Designing a nanobody against a heavy-metal-associated domain protein

The target is a heavy-metal-associated domain-containing protein from a Flavobacteriales bacterium: MKFIVKTTLILGFLVFSKISYAQEFSSREKLSTDLDKVEVIFKEIKDVKTAELIISSLKEIEGVKEVEIFYPHKTHAFLWIHPSVQTKTILDKLKVINIELEPKSLKN

The starting nanobody, numbered sequentially along its chain: QVQLVESGGGLVQAGGSLRLACIASGRTISDYAMAWFRQAPGKEREFVAAIRKFPEETYYGESVKGRFTISRDNAKNTVYLQMNRLKPEDTAVYFCAAAFNLNPGGITPENIHFWGQGTQVTVSS

Predicted structure:
């Protein structure tokens, strides 16, 4: 009885920690009922092809209306997204294409 | 990468009109801010017109404001420059241009990542 309860609590804490550790953007501004503006900073955009890949990949996400990149002068971008778009969905897409954000783009 | 090809240039009488087209390939123009620049012999490239991708806004050089209109047709992957009431001073090679962003710092050649080959526009007196 005690052994089973301890094992369940440990697994519950791990799952809960993962859920409560969900990332959110540091800069997500509501502009209207159907539009948010997010500023992100990429660790690196190494060339024009990478900038193009970021734009096309993120625009595949339903609810991402536009991606504005300032390459090569800056590594930041604006994402123009519907409020229903989850931060995780964007991060998962970036992971697939091996693109990392600066830690300051996300809340701790 | 996006490739840009201009067309519609030629010889026209002063007061006439021309419509330039810039057909893009390799990428969709909806991924870029699009612009027209021009260069007369012995002069620097001069900003003519631009259209942002989002929000969609247009900008014009002072010398063409009210006479020229930039537009885009994403379905045809084409940007247009409608040029009305042409003057001899409009004589130049016109370049289609694409950038990820036209701001900040203004609309300058340094912000342009992709250029077309250019099309000649000659306006006779």

All structures and binding effects here are model predictions, and experiments might show something different.

1. What does isoleucine in place of the binder's His113, in CDR3, do? Prediction: the variant ranks better than the start. Histidine hydrogen-bonds to the backbone of target Tyr71 and rests against Tyr71 and Pro72. Isoleucine gives up the bond but touches both residues and adds target Val48, suggesting that this patch favors a nonpolar partner. This design becomes the reference.

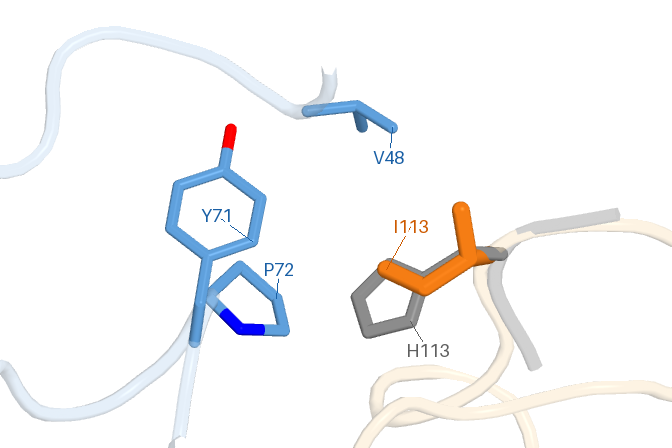
Isoleucine in place of His113 near Val48, Tyr71 and Pro72, with the old side chain gray, the new one orange and target residues blue. These views use one predicted model apiece and draw its polar contacts as dashes; the text goes by what most predictions agree on, which may be fewer bonds.

2. How does glutamine fare in place of Tyr32, in CDR1? Prediction: it ranks far worse than the reference. Tyrosine hydrogen-bonds to Glu52 on the target's helix, while the glutamine variant has no reliable modelled placement. Glutamine can form hydrogen bonds too, so the ring's reach and rigidity may be what matters.

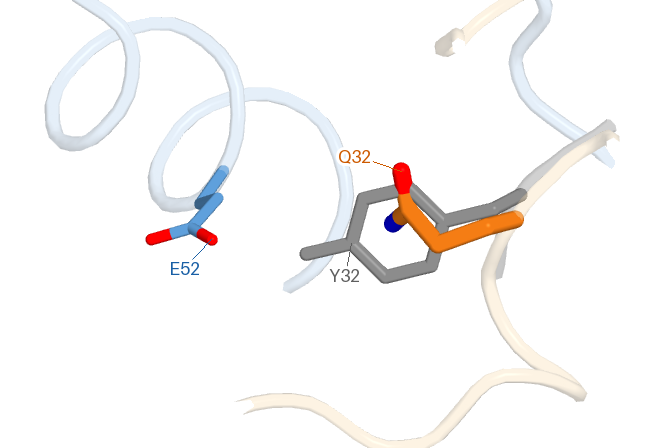
Glutamine in place of Tyr32, with target Glu52.

3. What about glycine in place of Asn111, in CDR3? Prediction: the replacement is harmless, ranking about level with the reference. Asparagine leans on target His73, and glycine hydrogen-bonds to that residue through its backbone, so the side chain seems dispensable. With no gain, the reference keeps Asn111.

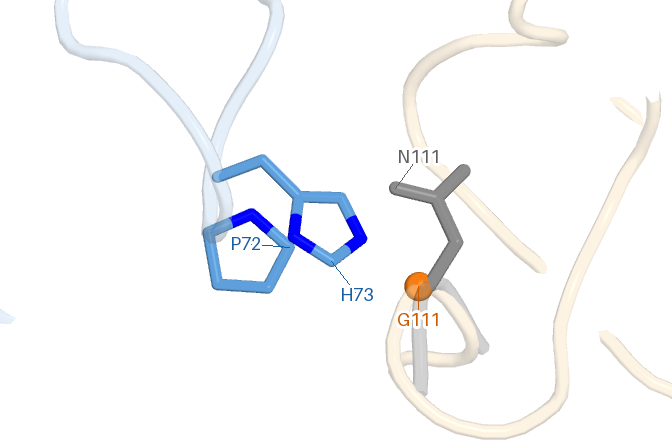
Glycine in place of Asn111, with target Pro72 and His73.

4. What happens with isoleucine in place of Phe54, in CDR2, and leucine in place of Phe100, in CDR3? Prediction: this is a much poorer binder. In the reference, Phe54 lies against target Glu66 and Trp80, and Phe100 against Val48, Ala51, Glu52, Ile55 and Tyr71. The variant cannot be positioned with confidence. Smaller aliphatic groups may cover these surfaces poorly, though either replacement could be responsible.

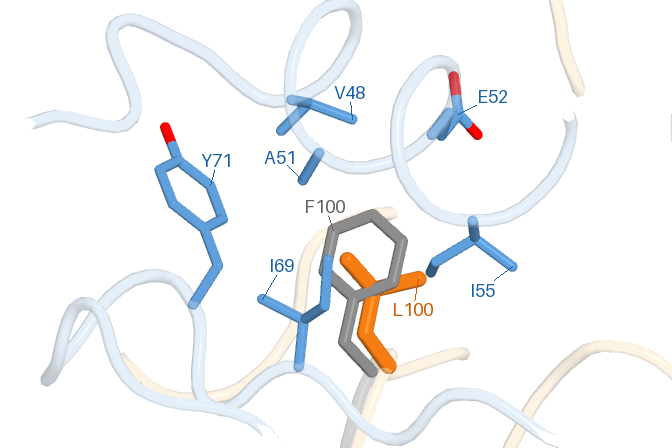
Leucine in place of Phe100, with target Val48, Ala51, Glu52, Ile55, Ile69 and Tyr71.

5. And methionine in place of Leu102 with threonine in place of Asn103, both in CDR3? Prediction: the pair is helpful. Before and after, position 102 only grazes target Glu68 and position 103 only grazes Phe70. The contacts do not explain the gain, and neither replacement can be credited alone. Both enter the reference.

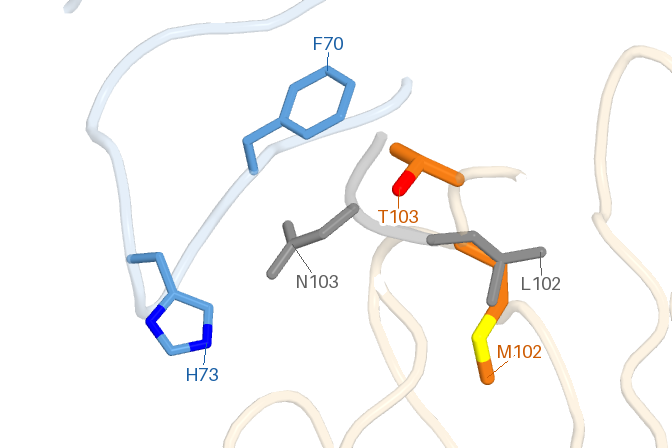
Methionine in place of Leu102 and threonine in place of Asn103, with target Phe70 and His73.

6. What follows from aspartate in place of Ile113? Prediction: the design ranks far worse. Isoleucine nestles against target Val48, Tyr71 and Pro72, whereas aspartate leaves the complex's arrangement uncertain. Burying a charge on this largely nonpolar patch is probably costly, in keeping with isoleucine's advantage over histidine.

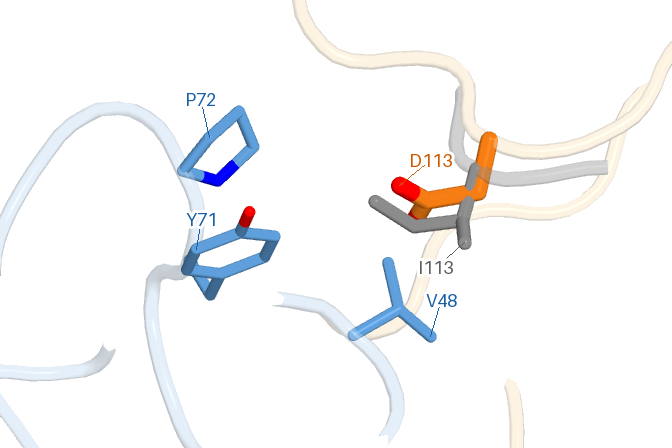
Aspartate in place of Ile113, with target Val48, Tyr71 and Pro72.

7. How does arginine do in place of Asn111? Prediction: it is harmful. Both side chains touch target His73. Elsewhere, the binder's Phe100 gains contact with target Ile69, while its Pro55 loses Trp80. The long, charged side chain finds no new partner and may nudge the binder's seating.

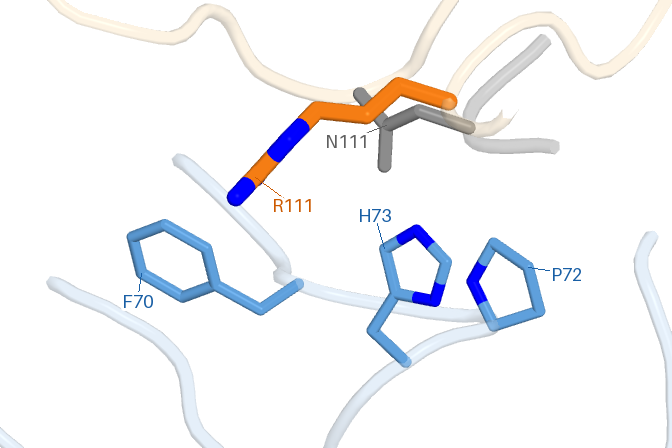
Arginine in place of Asn111, with target Phe70, Pro72 and His73.

8. What is the effect of serine in place of Phe54? Prediction: binding is much poorer. Phenylalanine covers Leu35, Glu66 and Trp80 on the target's strands, but serine makes no lasting contact. The binder also loses other interactions, including Asp31's salt bridge to target Lys59 and Ile113's contact with Val48. The ring appears to steady the wider interface.

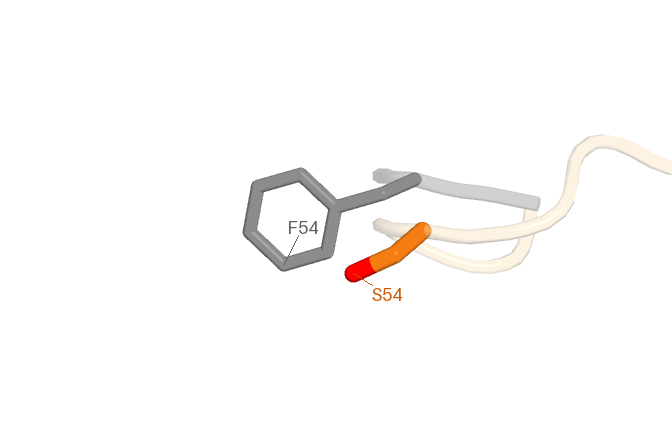
Serine in place of Phe54, with the old binder laid onto the new pose and no target residue near enough to draw.

9. What about methionine in place of Phe114, in CDR3? Prediction: this variant ranks worse. Phenylalanine merely brushes target Val48 and Glu52, and methionine holds no steady contact. The neighboring Ile113 also loses target Pro72, so the ring may help by positioning the loop.

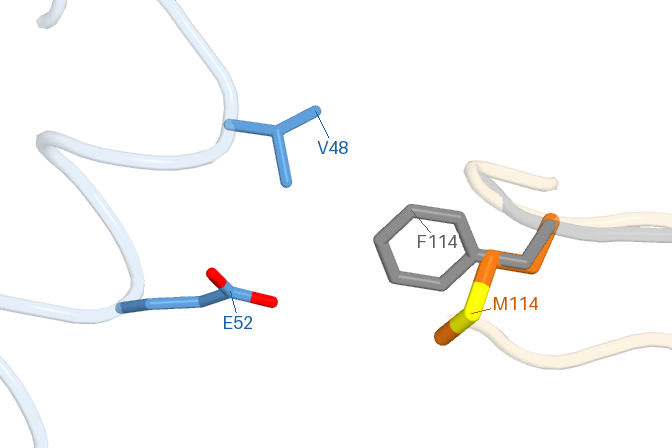
Methionine in place of Phe114, with target Val48 and Glu52.

10. How do tyrosine in place of Phe54 and arginine in place of Asn111 fare together? Prediction: the result is a poorer binder. Tyrosine keeps target Glu66 and Trp80 but loses Leu35, while arginine still touches His73. Arginine alone already ranks worse, so the added hydroxyl cannot be assigned the blame.

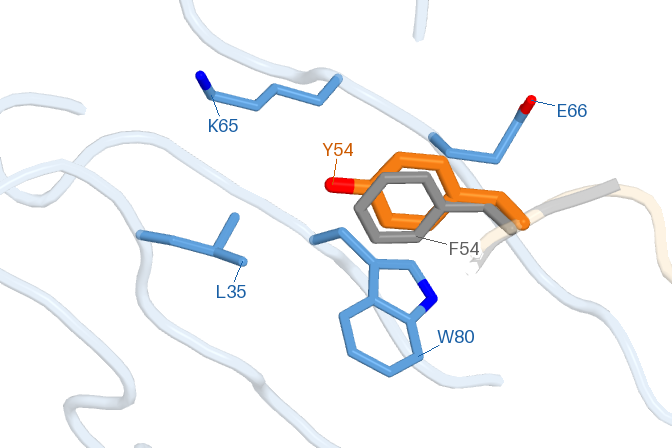
Tyrosine in place of Phe54, with target Leu35, Lys65, Glu66 and Trp80.

11. What does histidine in place of Asn111 bring? Prediction: the ranking gets worse. Contact with target His73 persists, but the binder's Pro55 again parts from Trp80. Since glycine is tolerated while arginine and histidine are not, extra bulk is a plausible cause.

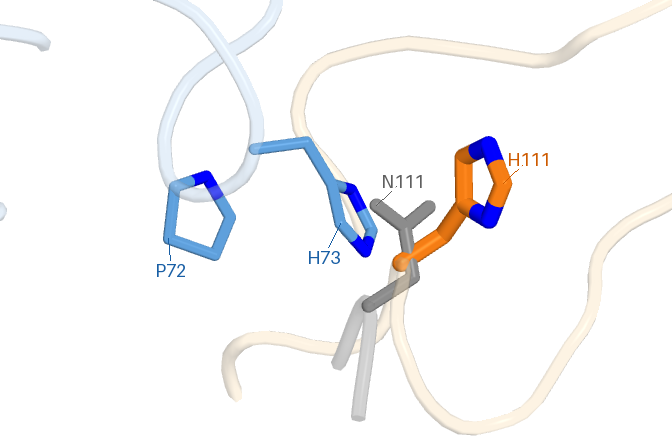
Histidine in place of Asn111, with target Pro72 and His73.

12. What happens with proline in place of Phe54 and leucine in place of Phe100? Prediction: the combination is very harmful. The rings that meet target Trp80 and the helix around Ile55 are both gone, and no dependable binding geometry emerges. Proline may also distort CDR2. Because serine at 54 is very harmful alone, leucine's share remains unknown.

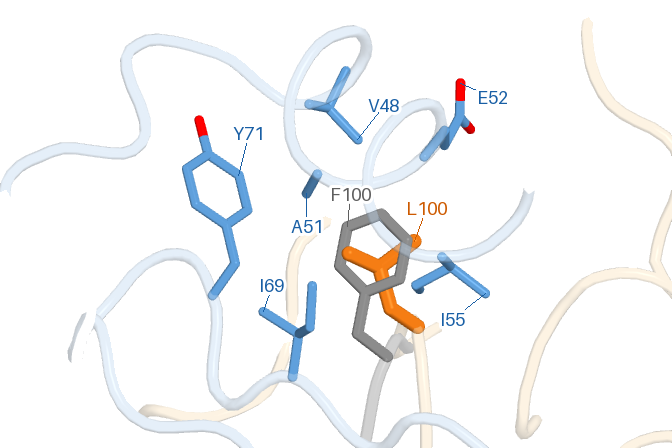
Leucine in place of Phe100, with target Val48, Ala51, Glu52, Ile55, Ile69 and Tyr71.

13. How about tyrosine in place of Lys53, in CDR2? Prediction: it ranks far worse. Lysine lies along target Glu66, forms a salt bridge with it and hydrogen-bonds to the backbone of Val67. Tyrosine only skims Glu66, and its neutral ring seems a poor match for this acidic strand.

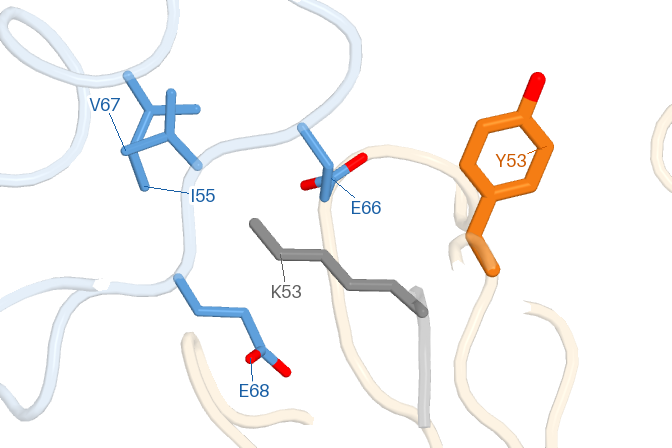
Tyrosine in place of Lys53, with target Ile55, Glu66, Val67 and Glu68.

14. And alanine in place of Lys53? Prediction: this too is a much poorer binder. Alanine scarcely reaches target Glu66 and Glu68, making neither of lysine's polar bonds. The binder's Asn101 also loses its hydrogen bond to the backbone of target Ile69. With large and small substitutes both ranking poorly, lysine's charge and reach are the likely requirement.

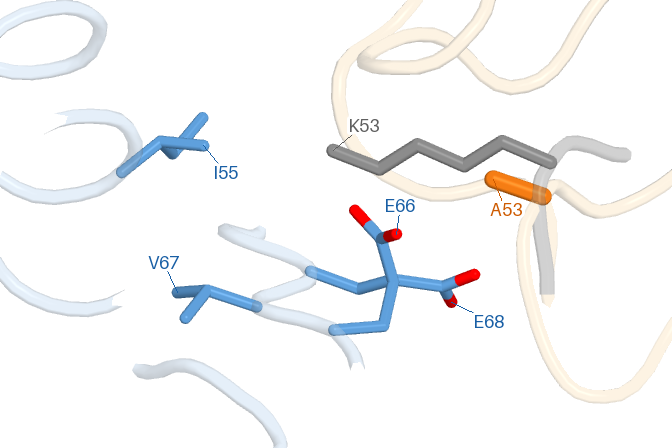
Alanine in place of Lys53, with target Ile55, Glu66, Val67 and Glu68.

15. What does tyrosine do in place of Asp31, in CDR1? Prediction: the replacement is helpful. Aspartate's salt bridge to target Lys59 gives way to a ring lying against Glu52, Ile55 and Ser56, and the binder's Tyr32 settles against Glu52 too. Covering the helix may be worth more than a presumably exposed ion pair. Tyr31 joins the reference.

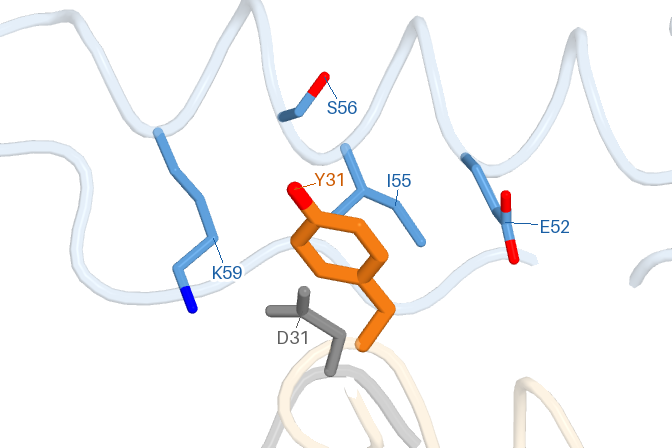
Tyrosine in place of Asp31, with target Glu52, Ile55, Ser56 and Lys59.

16. What comes of phenylalanine in place of Lys53 and lysine in place of Phe100? Prediction: the variant ranks far worse. Its placement on the target is unresolved. One replacement removes the charge facing target Glu66, and the other puts a charge where a ring met Val48, Ala51 and Ile55. Both look unsuitable, but their effects cannot be separated.

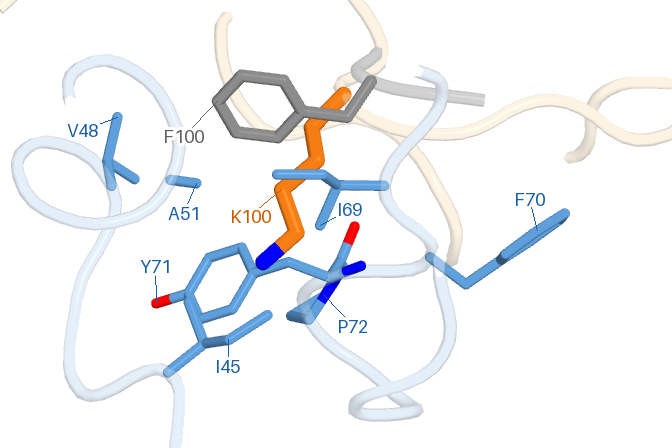
Lysine in place of Phe100, laid onto the earlier design's pose, with target residues including Val48, Ala51, Ile69 and Tyr71.

17. What about arginine in place of Tyr32 and tryptophan in place of Phe114? Prediction: together they are very harmful. The binder shifts, and position 32 trades target Glu52 for salt bridges with Glu66 and Glu68. Tryptophan loses phenylalanine's contact with Val48, and the binder's Tyr31 leaves Ile55 and Ser56. The new ion pairs apparently cannot offset these losses, whichever replacement drives the shift.

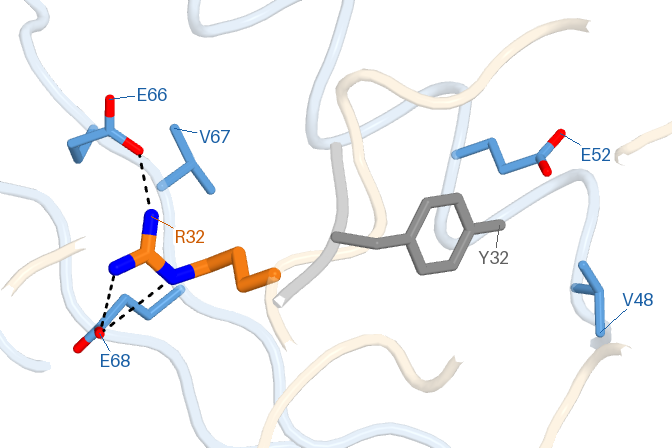
Arginine in place of Tyr32, with target Val48, Glu52, Glu66, Val67 and Glu68.

The best design is variant 15, which carries Tyr31, Met102, Thr103 and Ile113. It ranks far better than the start, and its interface is predicted with confidence.

Its sequence is: QVQLVESGGGLVQAGGSLRLACIASGRTISYYAMAWFRQAPGKEREFVAAIRKFPEETYYGESVKGRFTISRDNAKNTVYLQMNRLKPEDTAVYFCAAAFNMTPGGITPENIIFWGQGTQVTVSS

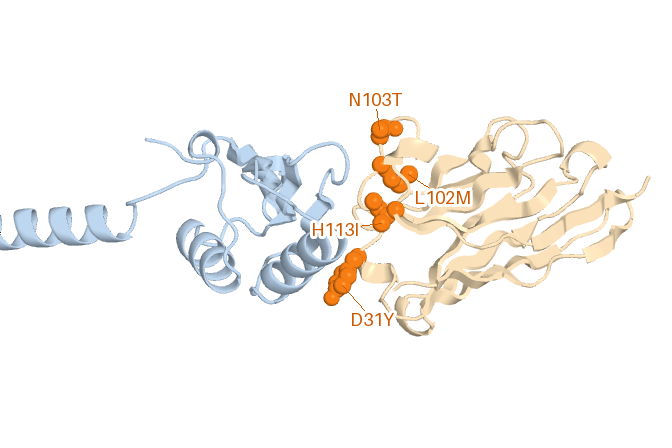
The final complex, with the target pale blue, the binder pale orange and side chains that differ from the start as orange spheres.

For this target, the predictions favor aromatic and nonpolar cover on the helix and its neighboring loop. The binder's Tyr31 and Tyr32 meet the helix around Glu52, and Ile113 fits against Val48, Tyr71 and Pro72, with Phe114 alongside. Phe100 spans helix and loop, although it is never replaced alone. On the target's strands, the predictions favor a large ring at binder position 54, against Leu35 and Trp80, and lysine at 53, facing Glu66.

Other modelled contacts go untested: the binder's Arg27 and Arg52 form salt bridges with target Glu52 and Glu68, and its Asn101 hydrogen-bonds to the target backbone. Met102 and Thr103 are favored as a pair, for unclear reasons.

The predictions argue against a negative charge at binder position 113, bulky side chains at 111, and giving up Lys53 or the rings at 32, 54 and 114.